# Nanobody substitutions against a DUF7352 protein

The target is a DUF7352 domain-containing protein from Desulfogranum.

Target sequence: MKTIRKYHLQPNKHQTIKLPTGSRILGVDAKGEDTPVLWALVDPEKDTELKSLALYATGTELPDDPGHYLGSFQLFDGTLEFHAFEEQTLSTQE

Starting nanobody, numbered sequentially along the chain: QVQLQESGGGLVQPGGSLRLSCAASGRISSNDYTSWFRQAPGKEREFVATASWSGDWIFYADSVQGRFTVSRDNAKNTVYLQMNSLKPEDTAVYYCAIYIYLTPYEIKRYWGQGTQVTVSS

Predicted structure:
């Protein structure tokens, strides 16, 4: 059974979150209290895995390959705008 | 329940400095963060600065970049706003807010009462 869950993002440029295996990240948003969130389609019965994310403010330097774009959100009455990426997971052996 | 106590406002000449304090009751974790806002008479509230308690997330409004610095004293649960090179346009009531992670699914914002900063020649 799948459902949509809300995950609060941390106030850090780089971070990880735990999502059920096979989850689909739907996008990012900010609540009216300046709290960034991520929406994911999940199967709650699956074991979790770590997903690596990065949040970059508009106008700052990004790496050449920042990963898969998840969307943008604004904080603090629109004064700051951020862009979220799912960082590429480097495969080693499983 | 979190309570905020702001202090440090006052009257200062242009070019002067002030340090505002925002002391929070209760425990603050590294995932919590604070922000400073200001509001001058007849104007909309505007963002000034934000900082996480970990120190990894610090941003300033363009109008104060390079003049204002946020710092913290974790032992006192206190955040500071050091305001240097003050200008008459910095005159406003300054508010702190703190964002507390109550659960993985809930963050709550608490406001201070405000402190007046007046920059006058």
């Amino acid at each position: 059974m799948k459902t949509i869950r809300k995950y609060h993002l941390q106030p850090n440029k780089h971070q990880t979150i735990k999502l059920p295996t096979g989850s689909r990240i739907l996008g990012v948003d900010a609540k009216g209290e300046d709290t960034p969130v991520l929406w994911a389609l999940v199967d709650p019965e699956k074991d979790t895995e770590l997903k690596s994310l990065a949040l970059y403010a508009t106008g700052t330097e990004l790496p050449d390959d920042p990963g898969h774009y998840l969307g943008s959100f604004q904080l603090f009455d629109g004064t700051l705008e951020f862009h979220a990426f799912e960082e590429q997971t480097l495969s080693t052996q499983e | 329940q979190v309570q905020l106590q702001e202090s440090g406002g006052g009257l200062v000449q242009p070019g002067g400095s002030l340090r505002l304090s925002c002391a929070a009751s209760g425990r603050i974790s590294s995932n919590d963060y604070t922000s400073w806002f200001r509001q001058a008479p007849g104007k909309e509230r505007e963002f000034v600065a934000t900082a996480s308690w970990s120190g990894d997330w610090i941003f300033y409004a363009d109008s104060v970049q390079g003049r204002f610095t946020v710092s913290r004293d974790n032992a006192k649960n206190t955040v500071y706003l050091q305001m240097n090179s003050l200008k008459p346009e910095d005159t406003a009531v300054y508010y702190c807010a703190i964002y507390i992670y109550l659960t993985p699914y809930e963050i709550k914002r608490y406001w201070g009462q405000g402190t007046q900063v007046t920059v006058s020649s």

All structures and outcomes here are computed rather than measured, with each effect judged by comparing predicted interfaces.

## Mutant 1

What do S52M in the binder's CDR2 and Y99W in its CDR3 do to the starting design, the first parent?

Result: The prediction is about level, so the parent stays. M52 gives up serine's contact with target P11. W99 loses tyrosine's hydrogen bond to target D34 but spreads its larger ring across D34, T35 and F76, which may offset the losses.

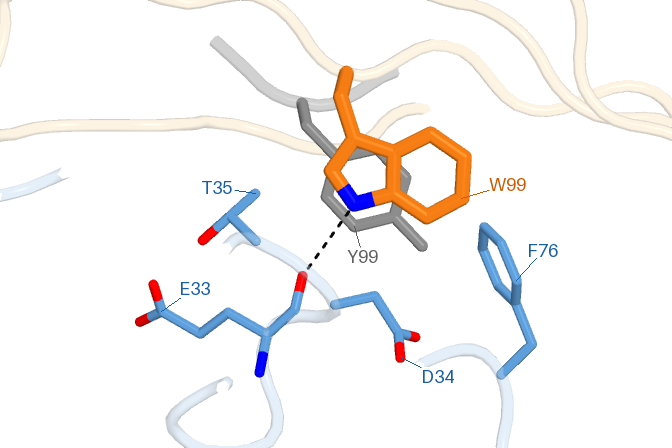
Y99W beside target E33, D34, T35 and F76, with the old side chain gray, the new one orange and target residues blue. Only one of the repeated predictions is pictured each time, with dashes for its possible hydrogen bonds; the text follows the consensus of the predictions, so the two can differ.

## Mutant 2

How does the binder fare with W57S, Y99D and I107V?

Result: It comes out behind in the prediction. Binder W57 covers target P11, N12, L55, L75 and F82, whereas serine only hydrogen-bonds to the P11 backbone. D99 loses the bond to target D34 and puts a negative charge near acidic E33, while V107 keeps isoleucine's partners. Lost hydrophobic packing and charge repulsion are both plausible causes.

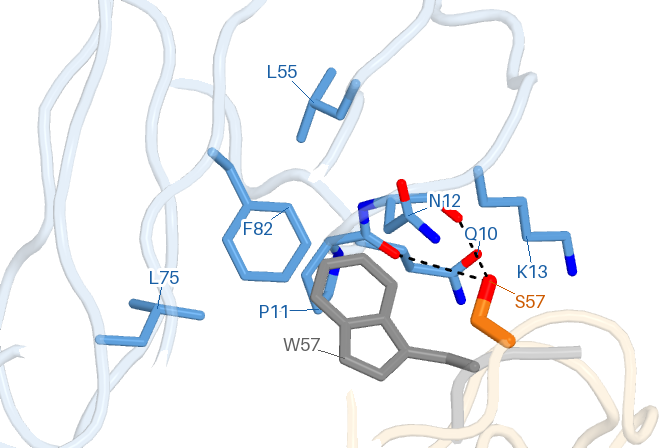
W57S with target P11, N12, L55, L75 and F82.

## Mutant 3

Do F59Y and R109Q change the binder's standing?

Result: The mutant roughly ties with the parent and is not kept. Y59 rests on target A57, L80 and F82 as phenylalanine does, so there seems to be room for a hydroxyl. Q109 gives up the salt bridge to target D34, suggesting that this pairing is dispensable here.

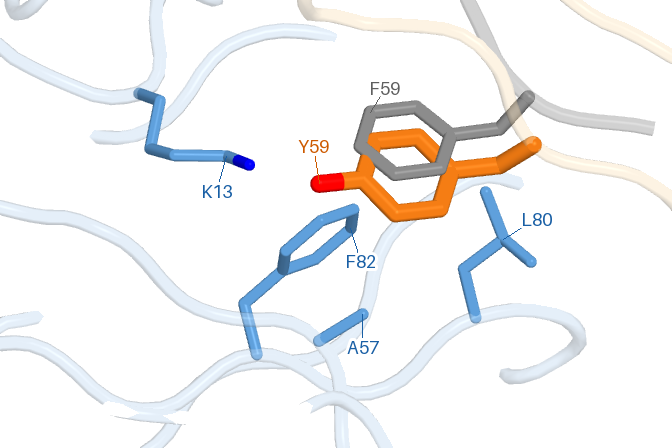
F59Y with target K13, A57, L80 and F82.

## Mutant 4

What happens when N31V and Y99L put aliphatic side chains into CDR1 and CDR3?

Result: Little changes in the prediction, and the parent stands. V31 only grazes target Q10, against which asparagine packs. L99 leaves target D34 for T35, so the tyrosine's hydrogen bond again appears nonessential.

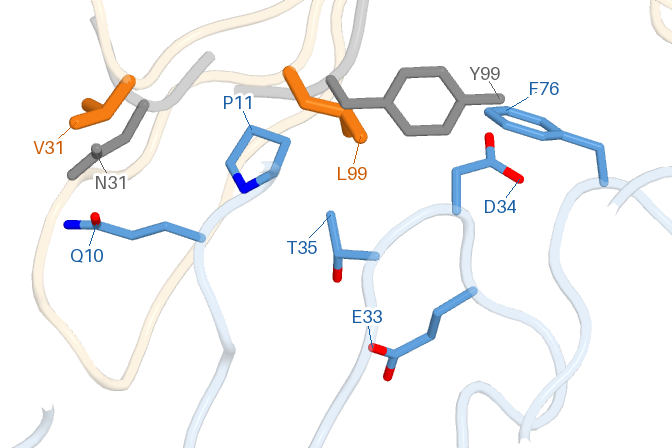
Y99L and N31V with target Q10, P11, D34 and T35.

## Mutant 5

Where do S35L, S52F and I107V leave the binder?

Result: It finishes about even, and none is retained. Each position keeps its target partners: F76 for L35, P11 for F52, and H8 and T35 for V107. Binder N31 gains a hydrogen bond to target Q10, while binder T50 loses touch with target F76. This parent seems to accommodate extra bulk without profiting from it.

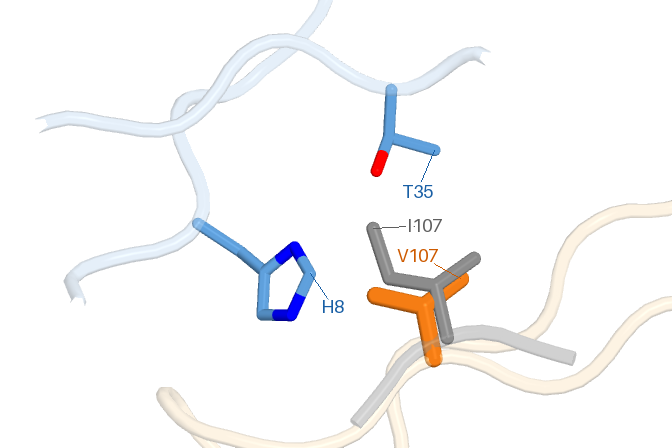
I107V with target H8 and T35.

## Mutant 6

What follows when Y33Q and Y99Q replace two binder tyrosines?

Result: This mutant comes out ahead in the prediction and becomes the parent. Q33 still lies against target P11, Q99 only skims target E33, D34 and T35, and both tyrosines' hydrogen bonds to D34 disappear. The contacts do not explain the gain, though flexible, neutral side chains may suit this acidic loop.

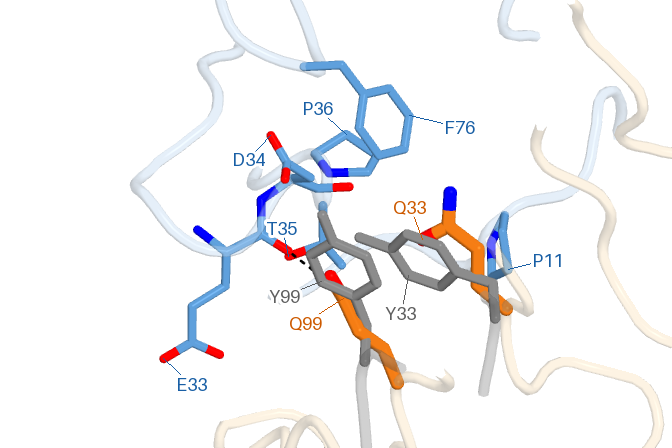
Y33Q and Y99Q with target P11, E33, D34 and T35.

## Mutant 7

How does the new parent respond to W57S and Q99I?

Result: The prediction puts the mutant behind. S57 hydrogen-bonds to target N12 and the P11 backbone but no longer reaches K13, L55 or F82, and binder S52 and S54 lose their hydrogen bonds. I99 settles against target D34 and T35. W57S has now accompanied two setbacks, suggesting that polar contacts cannot replace the broad indole ring.

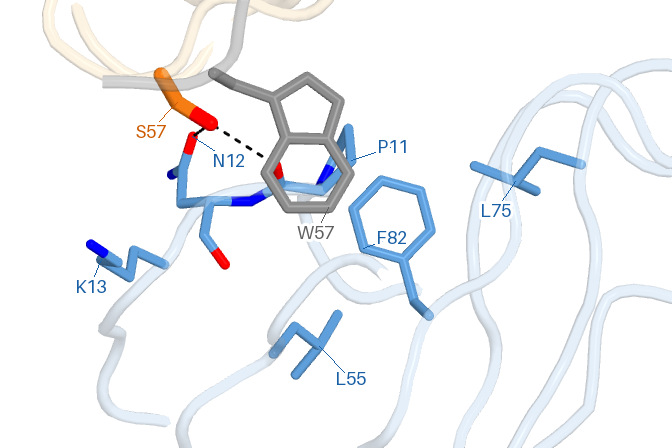
W57S with target P11, N12, K13, L55, L75 and F82.

## Mutant 8

What is the effect of Y101E and E106S in CDR3?

Result: Neither design leads, so the parent remains. Binder Y101 contacts target H8, Q10, P11 and T35 and bonds to the L9 backbone, whereas glutamate merely brushes H8. Binder position 106 is peripheral either way. A new hydrogen bond from binder Q99 to target T35 may compensate, but the contacts leave this tolerance largely unexplained.

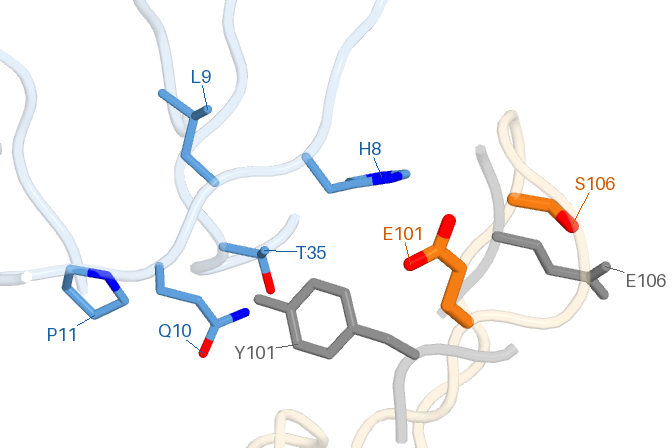
Y101E and E106S with target H8, L9, Q10, P11 and T35.

## Mutant 9

How do N31M, S52L and Q99R perform together?

Result: They come out far behind, and the modelled binder sits differently. M31 loses asparagine's hydrogen bonds to target Q10 and N12, L52 moves from target P11 to T35 and L75, and R99 forms a salt bridge with target D77. Lost polar anchors or the new charge could each drive the shift.

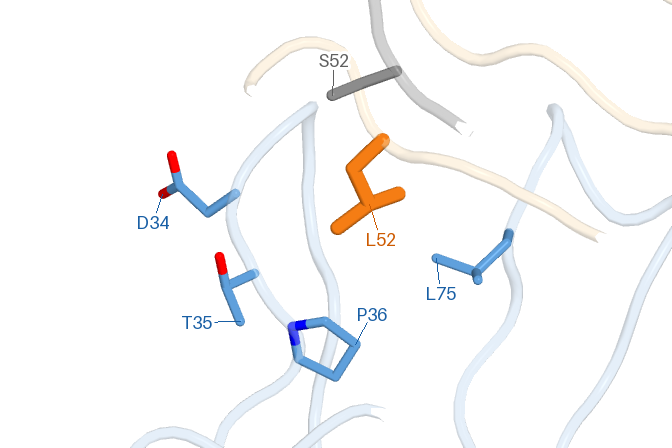
S52L with target D34, T35, P36 and L75, the old binder laid onto the new pose.

## Mutant 10

What comes of combining N31S, P104Q and Y105F?

Result: The combination moves ahead in the prediction, and all three are carried forward. Q104 keeps proline's backbone hydrogen bond with target H8, while adding packing against Y7 and a bond to the K18 backbone. The ring at binder position 105 shifts from target K6 to Y7, and S31 loses asparagine's hydrogen bonds. Glutamine's longer reach is a plausible source of the gain, although it is not tested alone.

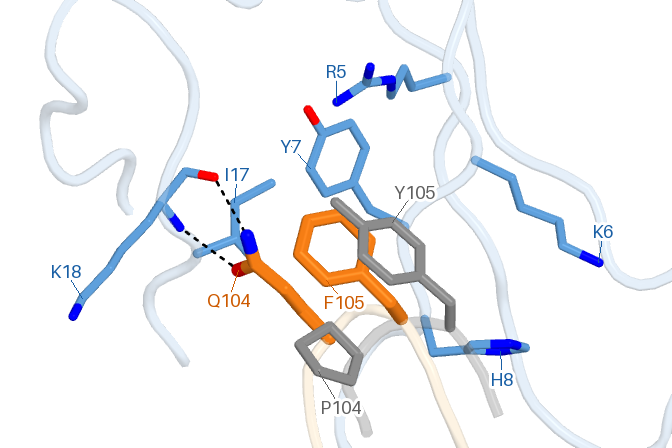
P104Q and Y105F with target K6, Y7, H8 and K18.

## Mutant 11

How does this parent take S52P and F105Y?

Result: The mutant falls far behind. P52 loses hold of target P11, and binder S54 and Y101 lose hydrogen bonds to target N12 and H8, respectively. Y105 stays on target Y7 and adds a backbone bond to H8. Proline, which restricts the backbone and lacks an amide hydrogen, may distort CDR2.

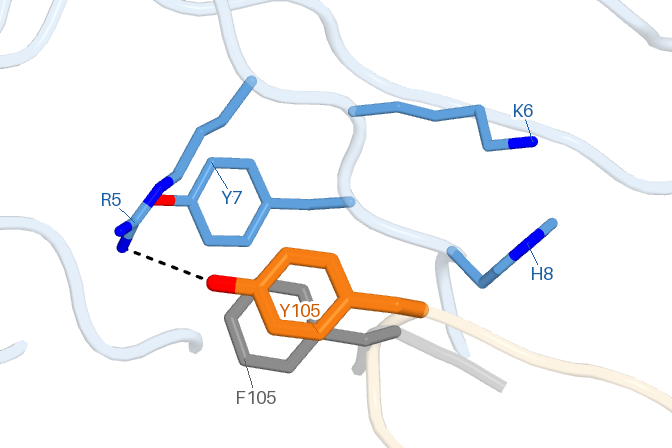
F105Y with target R5, K6, Y7 and H8.

## Mutant 12

What if D56E accompanies S52P and F105Y?

Result: This version also trails by a large margin. P52 again has no stable partner, E56 remains at the fringe near target K13, and Y105 slips off target Y7. Binder Q104 also loses its bond to target K18. A longer acid apparently cannot offset the suspected cost of proline.

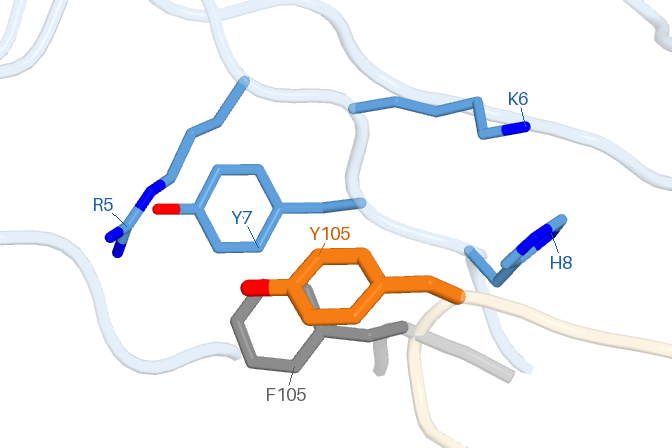
F105Y near target R5, K6, Y7 and H8.

## Mutant 13

And what if W57D joins S52P and F105Y instead?

Result: The mutant lands far behind the parent. The prediction cannot place it reliably on the target, so there are no contacts to interpret. Putting a small, charged residue where tryptophan covers target L55 and F82 plausibly adds to the trouble.

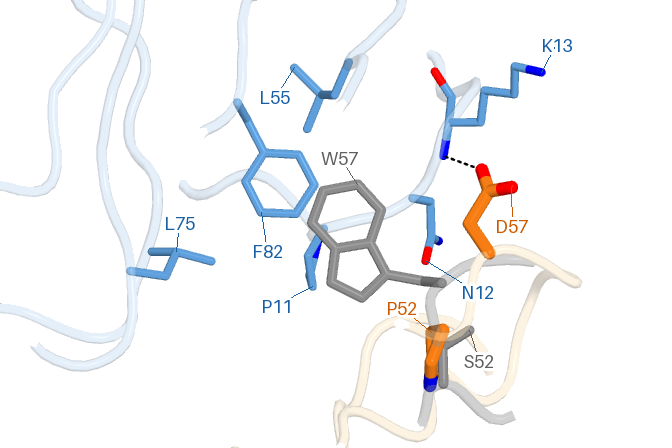
W57D and S52P with target P11, N12, K13, L55, L75 and F82.

## Mutant 14

How does F105Y fare alongside S29G and T34V in CDR1?

Result: It comes out ahead in the prediction, and all three substitutions enter the parent. Binder positions 29 and 34 make no lasting target contact before or after, and Y105 lies on target Y7 as phenylalanine does. These contacts offer no explanation, though an effect on CDR1's shape is possible. With F105Y tolerated here, S52P becomes the likelier cause of the preceding three setbacks.

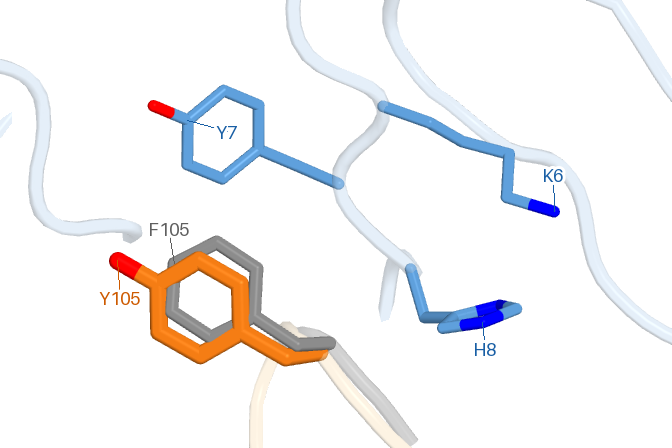
F105Y with target K6, Y7 and H8.

## Mutant 15

What do T50S, Q104V and I107H bring?

Result: They leave the binder far behind its parent. V104 retains the backbone bond with target H8 but loses Y7 and K18. H107 leaves target H8 to hydrogen-bond with T35, while S50 still meets target F76. Binder S52, S54 and Y101 also lose hydrogen bonds. Reduced packing along the target's Y7–H8 strand may unsettle the wider interface.

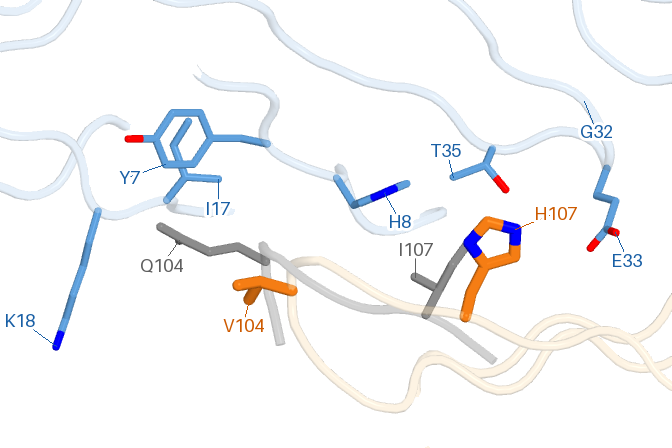
Q104V and I107H with target Y7, H8, K18 and T35.

## Mutant 16

Where do S31T, E106Y and I107E place the binder?

Result: The prediction puts it far behind. T31 stays against target Q10, and Y106 remains marginal. E107 trades target H8 for T35, and binder Q33 and S52 lose contact with target P11. Both polar replacements for I107 thus leave H8, whereas valine keeps it, suggesting a preference for an aliphatic side chain, though none is tested alone.

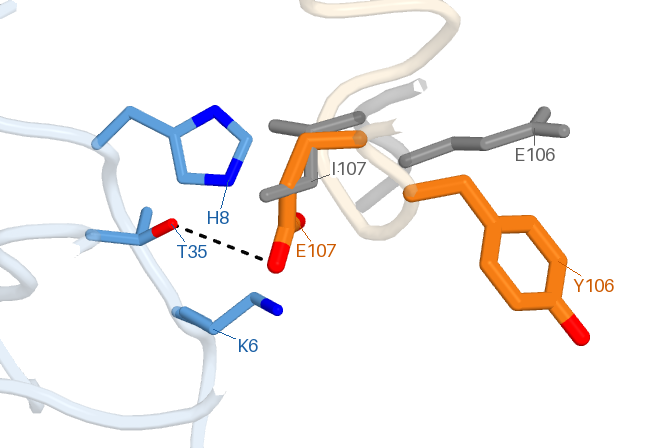
I107E and E106Y with target K6, H8 and T35, the old binder laid onto the new pose.

## What the predictions favor

Mutant 14 is the best design, far ahead of the start in the prediction and with a confidently modelled interface. It carries S29G, N31S, Y33Q, T34V, Y99Q and P104Q, with position 105 back at tyrosine.

Final sequence: QVQLQESGGGLVQPGGSLRLSCAASGRIGSSDQVSWFRQAPGKEREFVATASWSGDWIFYADSVQGRFTVSRDNAKNTVYLQMNSLKPEDTAVYYCAIQIYLTQYEIKRYWGQGTQVTVSS

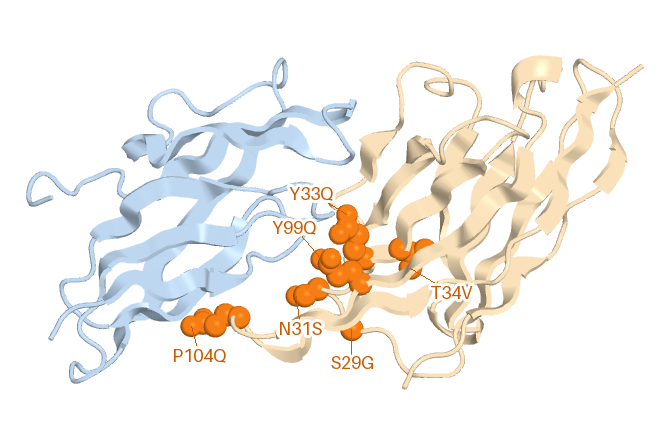
The final complex, with the target pale blue, the binder pale orange and side chains that differ from the start as orange spheres.

The predictions favor aromatic cover for the target's hydrophobic surface. Binder W57 spans target P11, L55 and F82, and binder F59, where tyrosine also fits, covers target A57, L80 and F82. Framework F37 and F47, never varied, meet target F76.

Along the target's Y7–H8 strand, the favored CDR3 combines backbone pairing with side-chain packing: glutamine at 104 reaching target K18, an aromatic ring at 105 and an aliphatic residue at 107. Binder serines 31, 52 and 54 supply hydrogen bonds to the target's Q10–N12 loop. Glutamines at binder positions 33 and 99 are favored as a pair, although 99 tolerates other neutral residues.

The substitutions to avoid, all inferred from combinations, are proline at binder position 52, small polar or acidic residues at 57, and histidine or glutamate at 107. Q104V and the trio of N31M, S52L and Q99R also warrant caution. Across these predictions, new hydrogen bonds do not appear to make up for lost packing at binder positions 57 and 107.